The target is UPF0246 protein ING2E5A_0429 from Bacteroidia: MQIILSPAKRMNFDLQEGDSIETTVPLFQAKSIEVLDACRTLSEADVAEKMKVHRNIARQVYGYFQSFNSRTVPQRAAALAYDGIAYKGLNAHDFNDDEVAFAQRHLNIISGLYGVLRPFDRIKPYRLEFSRKIQPDGYKDLYDFWKEDVNRYLSKKLAGEERVVINVASKEYSGMLYRKLLPENTRIVEVVFLQQENGELRQVVVHSKKARGLMARFIIKNRLKLVEEVKAFDYENYFFYPQLSTEDKWVFIR

The starting design is a 64-residue minibinder: DDDDSDDNTPDGKLYLKYPFKIVLGPDALTPSEKKEVREMAKRMEKSKNKKARRRAAIAKYFLK

The two are predicted to dock like this:
């Protein structure tokens, strides 16, 4: 099975004592440079407009693009550098060697700059949401730019295993999946997290985001062999809720 | 939040044996394992602990 997870907007490059895990180089470095080159044509004002961010954030993001090739730019494993609530749920700091190896084979982080990342690929500071109108030469947008490479990479991995994608990414990032480029009969399982609020089941965004990371952690920590075993997920009082689930949409509630 | 120390209270157990076999269905368990899980689920459904009751209900769903 393959797991799809969103990146985070916030990053932390302050190395911690637990950052001894061996890292790898991102898969699509040449194509990442093409995206970076498109981003480096933007002024601070262009960054504010295109990234839809306040001017203080735009200045920071502009600085990331302009300094990206500097020798002083820090690097960190993607799963440790991303500082969003989903990555608090994932908590990759405590992975042992077998969990790291499993995660590198089975966890896929979708990125506008890198295309797809293994959790322990070294990344640099950036901010680029996949849905932004960045147009590398000859391409309509980042979906158009990354479609072939990301889906062919996933297709190659799925061909040698159980052909299931566990989608714990947002629509922005899971929109990268293109069924025609995936192996025939590939299942895409959507995972949904709800909680009771005043007697009703609803999605609470912050808790749902954390639960996406917790689900990826559960799969990795248990080295799950069969996709149906994911239904045993019970972190943070979540449990599988059959009444709202279908074959390819699995609802967990707390 | 992830502290399961409360789960070992005398009033109820929060965990069933064979959680991965349970979700695969009754054919993934031996007759002895299935009997053990059903008996434990019966006890856990009466627990004062909400987690134990929820896990019992899930086990009953998959083993019906």
């Amino acid at each position: 099975m393959q797991i799809i997870l969103s990146p985070a907007k916030r990053m932390n490059f302050d190395l911690q004592e637990g950052d001894s895990i061996e890292t790898t180089v991102p898969l699509f470095q040449a194509k990442s440079i093409e995206v970076l080159d498109a981003c480096r044509t933007l002024s601070e004002a262009d960054v504010a407009e295109k990234m839809k961010v306040h001017r203080n954030i735009a200045r920071q993001v502009y600085g990331y693009f302009q300094s990206f090739n500097s020798r002083t730019v820090p690097q960190r494993a993607a799963a440790l550098a991303y500082d969003g609530i989903a990555y608090k749920g994932l908590n990759a700091h405590d992975f042992n060697d077998d969990e790291v190896a499993f995660a590198q084979r089975h966890l896929n982080i979708i990125s506008g700059l890198y295309g797809v990342l293994r959790p322990f690929d070294r990344i640099k500071p950036y901010r680029l949401e996949f849905s932004r109108k960045i147009q590398p030469d000859g391409y309509k947008d980042l979906y158009d730019f990354w479609k072939e490479d990301v889906n062919r990479y996933l297709s190659k991995k799925l061909a040698g295993e159980e052909r299931v994608v566990i989608n714990v990414a947002s629509k922005e990032y899971s929109g990268m999946l293109y069924r025609k480029l995936l192996p025939e009969n590939t299942r895409i399982v959507e995972v949904v997290f709800l909680q009771q609020e005043n007697g009703e089941l609803r999605q609470v965004v912050v808790h749902s985001k954390k639960a996406r990371g917790l689900m990826a952690r559960f799969i990795i920590k248990n080295r799950l062999k069969l996709v149906e075993e994911v239904k045993a997920f019970d972190y943070e009082n979540y449990f599988f809720y059959p009444q709202l689930s279908t074959e390819d949409k699995w609802v967990f509630i707390r | 939040d992830d502290d399961d120390s409360d789960d070992n209270t005398p009033d109820g157990k929060l965990y069933l044996k064979y959680p991965f076999k349970i979700v695969l269905g009754p054919d993934a368990l031996t007759p002895s394992e299935k009997k053990e899980v059903r008996e434990m689920a019966k006890r856990m459904e009466k627990s004062k602990n909400k987690k134990a009751r929820r896990r019992a209900a899930i086990a009953k769903y998959f083993l019906k």

The site combines hydrophobic residues (F218, L224, L226, A232, F239, F240, P242) with polar and charged ones (E228, E229, K231, D234, N237, R254), and faces binder helices 2 and 4. Residues numbered above 200 are the target's, and all others named are the binder's. Every structure and binding verdict here is computed rather than measured. Each trial modifies the incumbent, the best design so far.

## Trial 1

Problem: In helix 2, P19 grazes A232 and L24 rests against L226. Would you expect P19→Q + L24→N to loosen the predicted hold?

Solution: No, the modelled hold tightens, and this becomes the incumbent. Q19 brushes A232 and D234, while N24 trades L226 for slight contact with E228 and E229. Elsewhere, D3 now meets N237 and hydrogen-bonds to it. Removing proline may suit the helix, though neither substitution is tested alone.

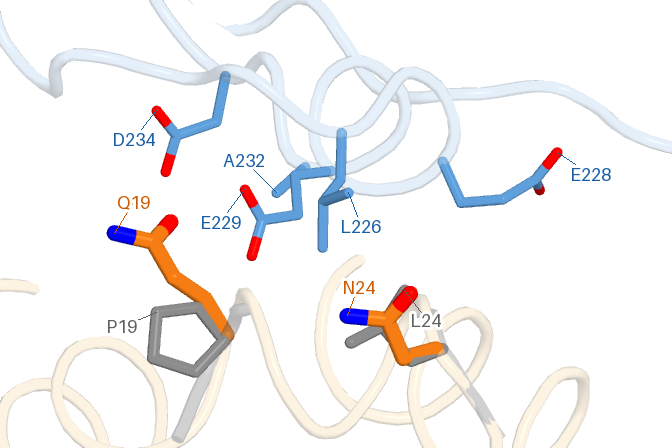
P19→Q + L24→N near L226, E228, E229, A232 and D234, with old side chains gray, new ones orange and target residues blue. In every panel, a dashed line is a polar contact in that particular model; a bond that most other predictions lack is treated as absent in the text.

## Trial 2

Problem: In helix 4, K51 skims D234 and N237, and Y61 lies against P242. Suppose K51→T + Y61→L is swapped in. Is that an upgrade?

Solution: No, a large predicted downgrade, and the incumbent stays. No reliable pose emerges to explain it, although leucine may cover P242 less well than an aromatic ring.

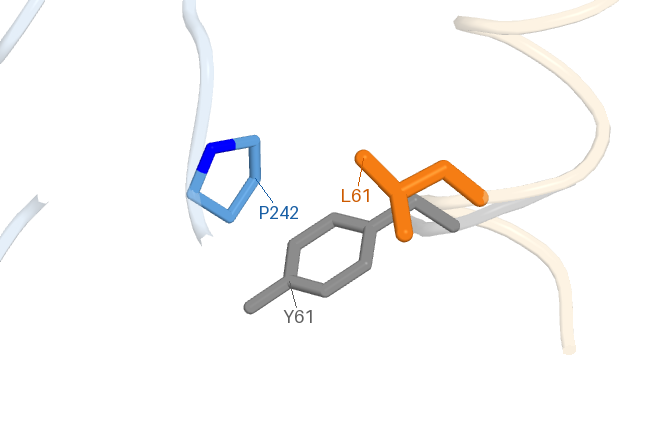
Y61→L beside target P242.

## Trial 3

Problem: F20 nestles among F218, N222, L224, E229 and A232, and V23 meets E229, K231 and A232. If the incumbent acquires F20→M + V23→R, which way does predicted binding move?

Solution: Sharply downward, most likely. The binder cannot be placed with confidence. Arginine may be too long for valine's niche and unwelcome beside positive K231, but methionine could share the blame.

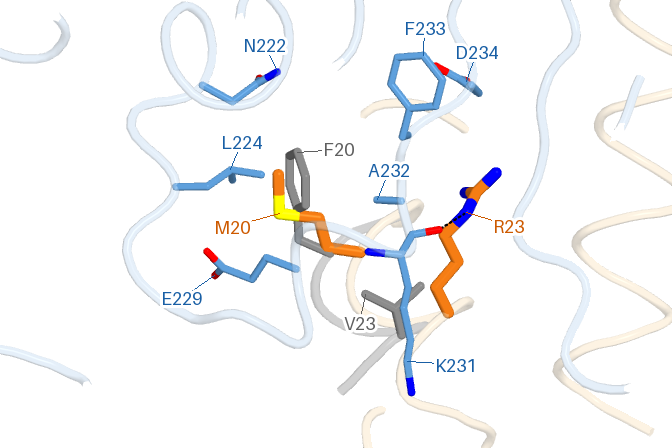
F20→M + V23→R near N222, L224, E229, K231 and A232.

## Trial 4

Problem: D3, in helix 1, hydrogen-bonds to N237, and F20 occupies the patch around L224. Is D3→N + F20→W predicted to be affinity-enhancing, affinity-reducing or neutral?

Solution: Strongly affinity-reducing in the prediction, with no dependable pose. Tryptophan's larger ring plausibly crowds the patch, although its effect cannot be separated from the loss of D3's charge.

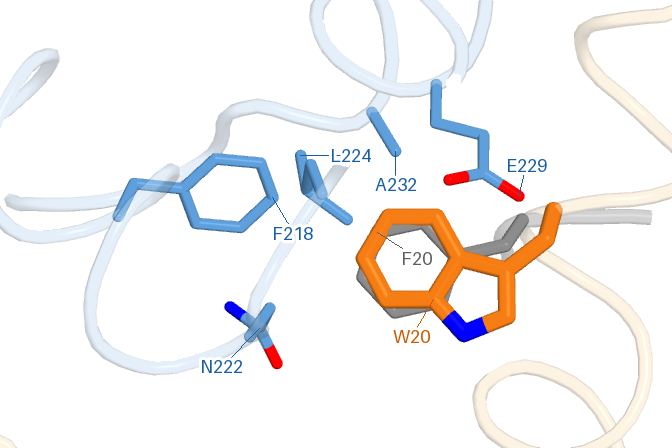
F20→W among F218, N222, L224, E229 and A232.

## Trial 5

Problem: D3 bonds to N237, while I58, in helix 4, leans on F239 and F240. Is D3→E + I58→E an upgrade?

Solution: No, a computed downgrade. E3 has no lasting contact, and E58 only grazes K231 and A232. A charged carboxylate is probably a poor replacement for isoleucine against two phenylalanines.

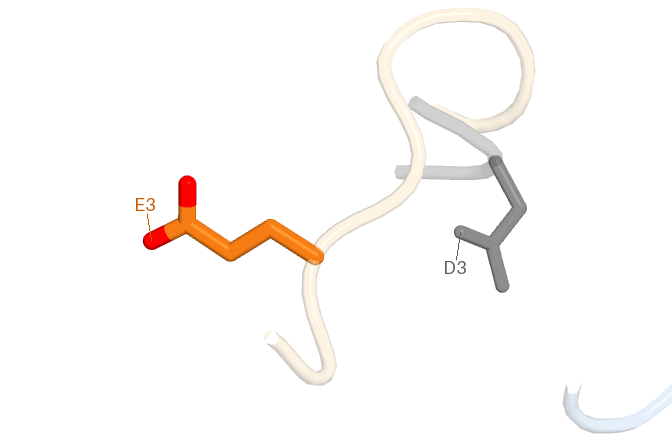
D3→E, with the old binder laid onto the new pose and no target residue close enough to draw.

## Trial 6

Problem: F20 contacts F218, N222, L224, E229 and A232, while N24 just reaches E228 and E229. Consider F20→L + N24→L. Does it raise, lower or preserve predicted binding?

Solution: It raises predicted binding greatly, giving a new incumbent with Q19, L20 and the original L24. L20 settles against L224 and E229, and L24 against L226, E228 and E229. Q19 gains hydrogen bonds to D234 and the A232 backbone. Renewed hydrophobic cover for L226 and a better-seated helix may both contribute, so the credit belongs to the pair.

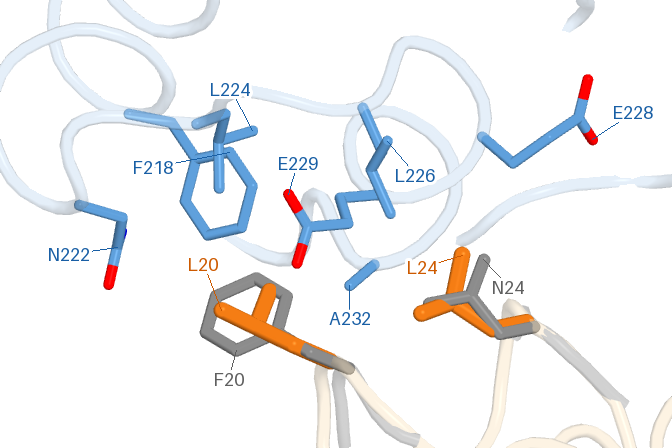
F20→L + N24→L near F218, L224, L226, E228 and E229.

## Trial 7

Problem: Q19 hydrogen-bonds to D234 and the A232 backbone, and L20 touches L224 and E229. Would you expect Q19→R + L20→F to loosen the modelled hold?

Solution: No, the predicted hold is about unchanged, and the incumbent stays. R19 forms a salt bridge with D234, and F20 recovers its broad contacts. This variant differs from the much poorer starting design only at position 19, which suggests that replacing proline with a partner for D234 matters more than choosing between leucine and phenylalanine.

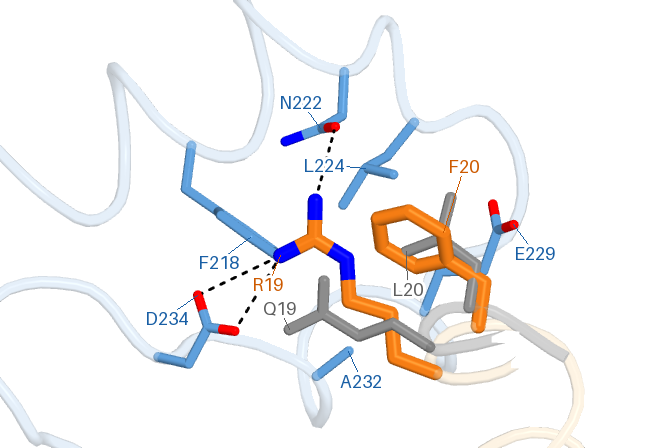
Q19→R + L20→F near F218, L224, E229, A232 and D234.

## Trial 8

Problem: In helix 4, R54 hydrogen-bonds to the N237 backbone and lies on F239, while F62 presses against K231 and F240. Suppose R54→A + F62→I is introduced. Would that be an upgrade?

Solution: No, a severe predicted downgrade, with no trustworthy pose. Alanine's side chain cannot supply arginine's hydrogen bond and isoleucine lacks the ring, so either could unseat the helix.

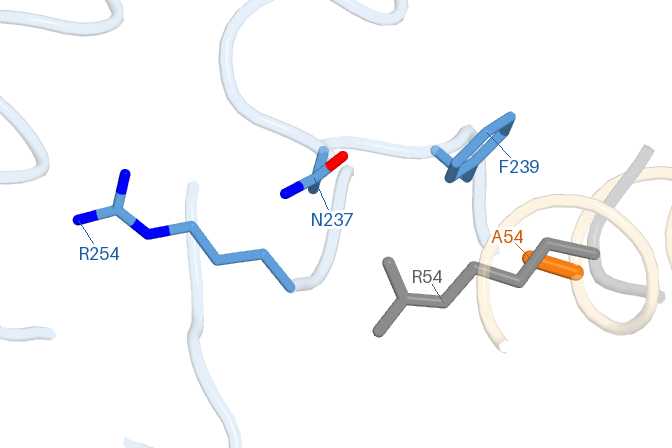
R54→A beside target N237, F239 and R254.

## Trial 9

Problem: V23 sits among E229, K231 and A232, and R54 engages N237 and F239. If the incumbent takes on V23→A + R54→F, where does predicted binding go?

Solution: Far downward, most likely. A23 retains only A232, and F54 keeps F239 but loses the backbone hydrogen bond. Each replacement appears to do only part of the old residue's job.

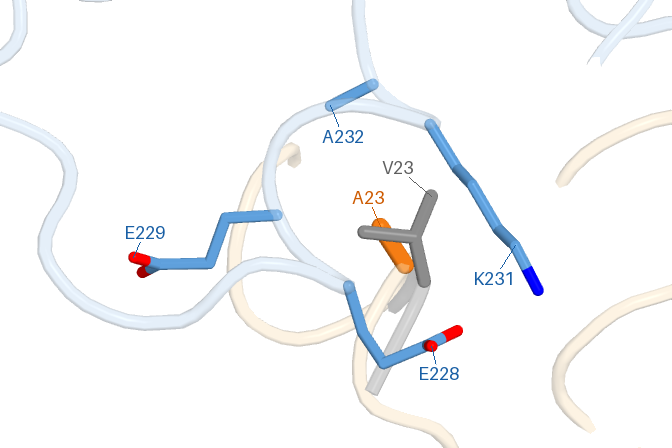
V23→A near E228, E229, K231 and A232.

## Trial 10

Problem: D3 now only brushes N237, while L20 rests on L224 and E229. Categorise the predicted effect of D3→N + L20→K on affinity: enhancing, reducing or neutral?

Solution: Heavily affinity-reducing, as computed. N3 still brushes N237, whereas K20 keeps E229 but loses L224. The likelier cause is a charge in a position that needs hydrophobic contact, even with a glutamate nearby.

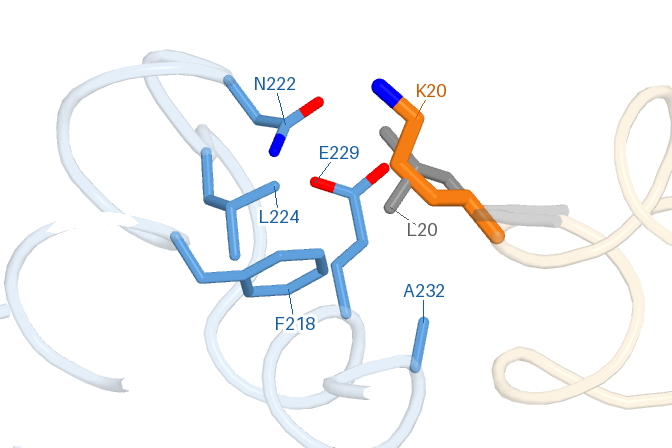
L20→K among F218, N222, L224, E229 and A232.

## Trial 11

Problem: D3 grazes N237, and V23 fits against E229, K231 and A232. Is D3→V + V23→Q an upgrade?

Solution: No, a major modelled downgrade, leaving the pose uncertain. Since D3 makes so little contact, suspicion falls on glutamine, which is longer and more polar than the valine it replaces.

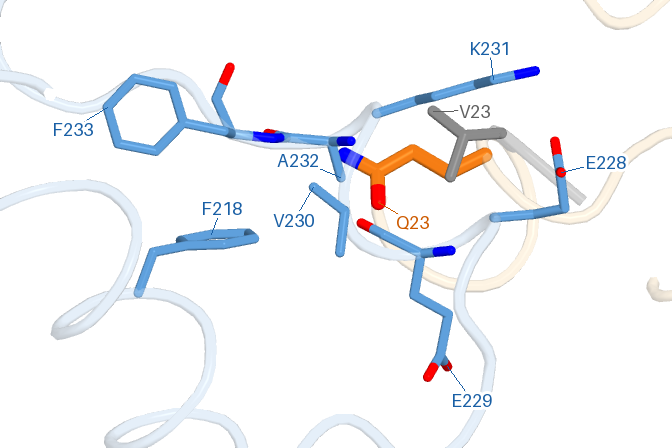
V23→Q laid onto the incumbent's pose, near E229, K231 and A232.

## Trial 12

Problem: R54 contacts F239 and the N237 backbone, and F62 spans K231 and F240. Consider R54→K + F62→M. Is predicted binding raised, lowered or preserved?

Solution: Predicted binding is lowered substantially. K54 reproduces arginine's contacts, but M62 keeps only F240. That points toward the missing ring, without proving lysine harmless.

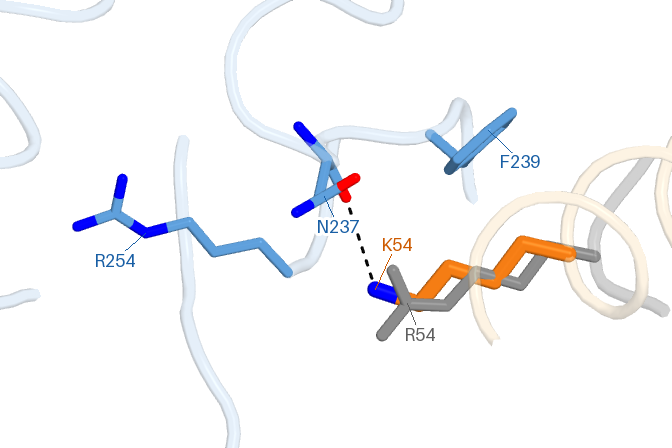
R54→K beside target N237, F239 and R254.

## Trial 13

Problem: D1, in the terminal loop, has no stable target contact, and D3 skims N237. Would you expect D1→V + D3→E to loosen the predicted hold?

Solution: No, the computed hold is much the same, and the incumbent remains. Neither new residue engages the target steadily, suggesting that this end contributes little.

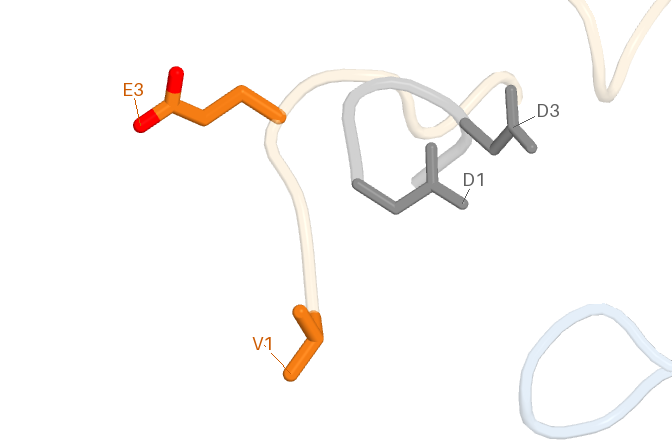
D1→V + D3→E, with the old binder laid onto the new pose and no target residue near enough to show.

## Trial 14

Problem: K51 lightly touches N237, and F62 lies against K231 and F240. Suppose K51→A + F62→M is swapped in. Is that an upgrade?

Solution: No, a steep predicted downgrade. Neither A51 nor M62 maintains contact. Methionine 62 has now fared badly with different partners, strengthening the inference that phenylalanine matters here.

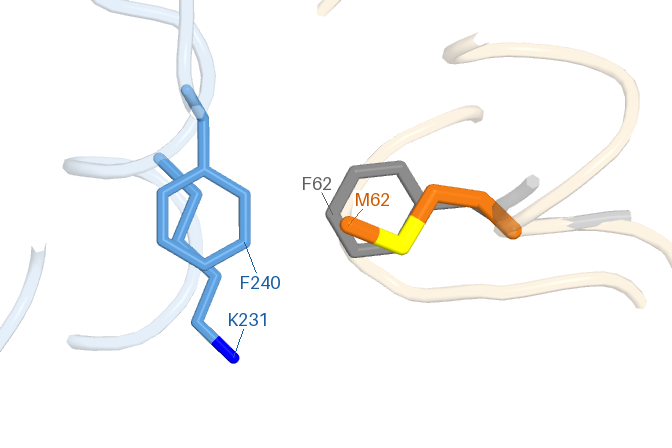
F62→M beside K231 and F240.

## Trial 15

Problem: Q19 bonds to A232 and D234, and L20 meets L224 and E229. With Q19→I + L20→H, which direction does modelled binding take?

Solution: Downward by a wide margin, in the prediction. I19 touches A232 without the hydrogen bonds, H20 contacts N222 instead of leucine's partners, and L24 loses E228 and E229. Reversing the polar and hydrophobic roles of these neighbours seems to disturb the seating of helix 2.

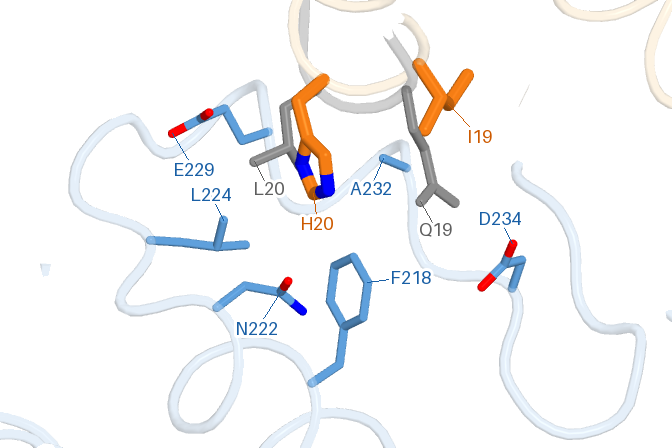
Q19→I + L20→H near N222, L224, E229, A232 and D234.

## Trial 16

Problem: L20 and V23 together cover L224, E229, K231 and A232. Is L20→N + V23→D expected to be affinity-enhancing, affinity-reducing or neutral?

Solution: The prediction is strongly affinity-reducing, with no credible pose. Both polar groups would be costly to bury, and E229 may repel the aspartate.

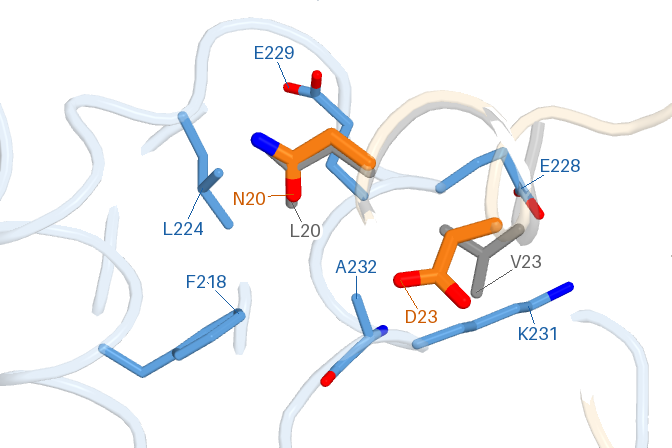
L20→N + V23→D laid onto the incumbent's pose, near L224, E229, K231 and A232.

## Trial 17

Problem: Y15, in helix 2, grazes D234, while F62 rests on K231 and F240. Is Y15→L + F62→L an upgrade?

Solution: No, a large computed downgrade, and the binder's placement is unresolved. This fits a need for the ring at 62, though losing Y15 may also count.

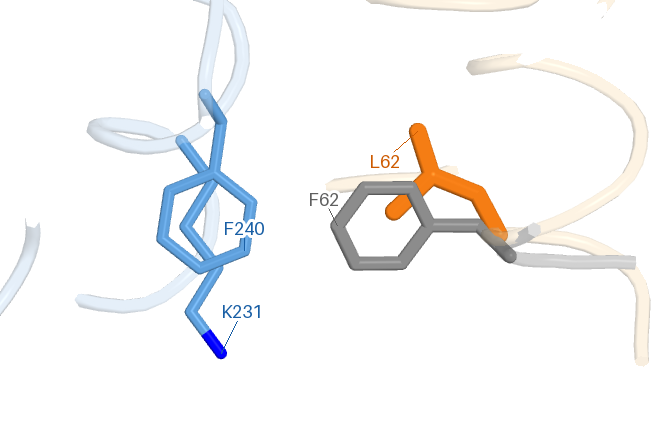
F62→L laid onto the incumbent's pose, beside K231 and F240.

## What the target wants

The best design comes from trial 6. It differs from the start by P19→Q + F20→L and is predicted to bind far better.

Its sequence is: DDDDSDDNTPDGKLYLKYQLKIVLGPDALTPSEKKEVREMAKRMEKSKNKKARRRAAIAKYFLK

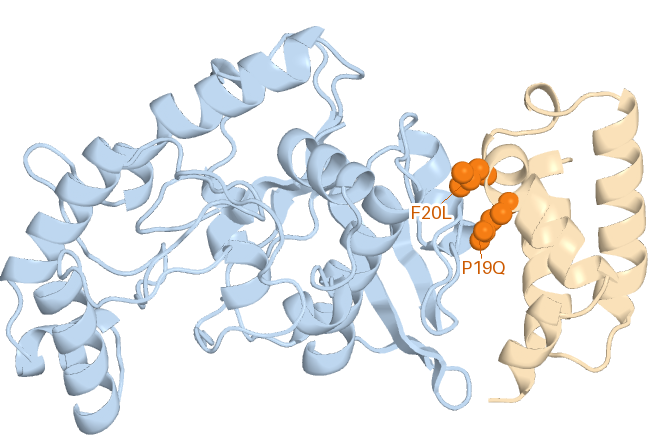
The final complex, with the target pale blue, the binder pale orange and side chains that differ from the start as orange spheres.

On helix 2, the predictions favor a hydrogen-bond donor at 19 that reaches D234, either glutamine or arginine. Beside it they favor a hydrophobic face: leucine or phenylalanine at 20 against L224, compact valine at 23 among E229, K231 and A232, and leucine at 24 over L226.

On helix 4, they favor keeping R54 for F239 and the N237 backbone, hydrophobic I58 on F239, and the aromatic rings of Y61 on P242 and F62 on K231 and F240. Positions 1 and 3 appear more forgiving.

Because substitutions come in pairs, individual preferences remain inferences. Within that limit, the predictions argue against proline at 19, polar or oversized residues at 20, a smaller, longer or charged residue at 23, a charge at 58, and removing the ring at 62.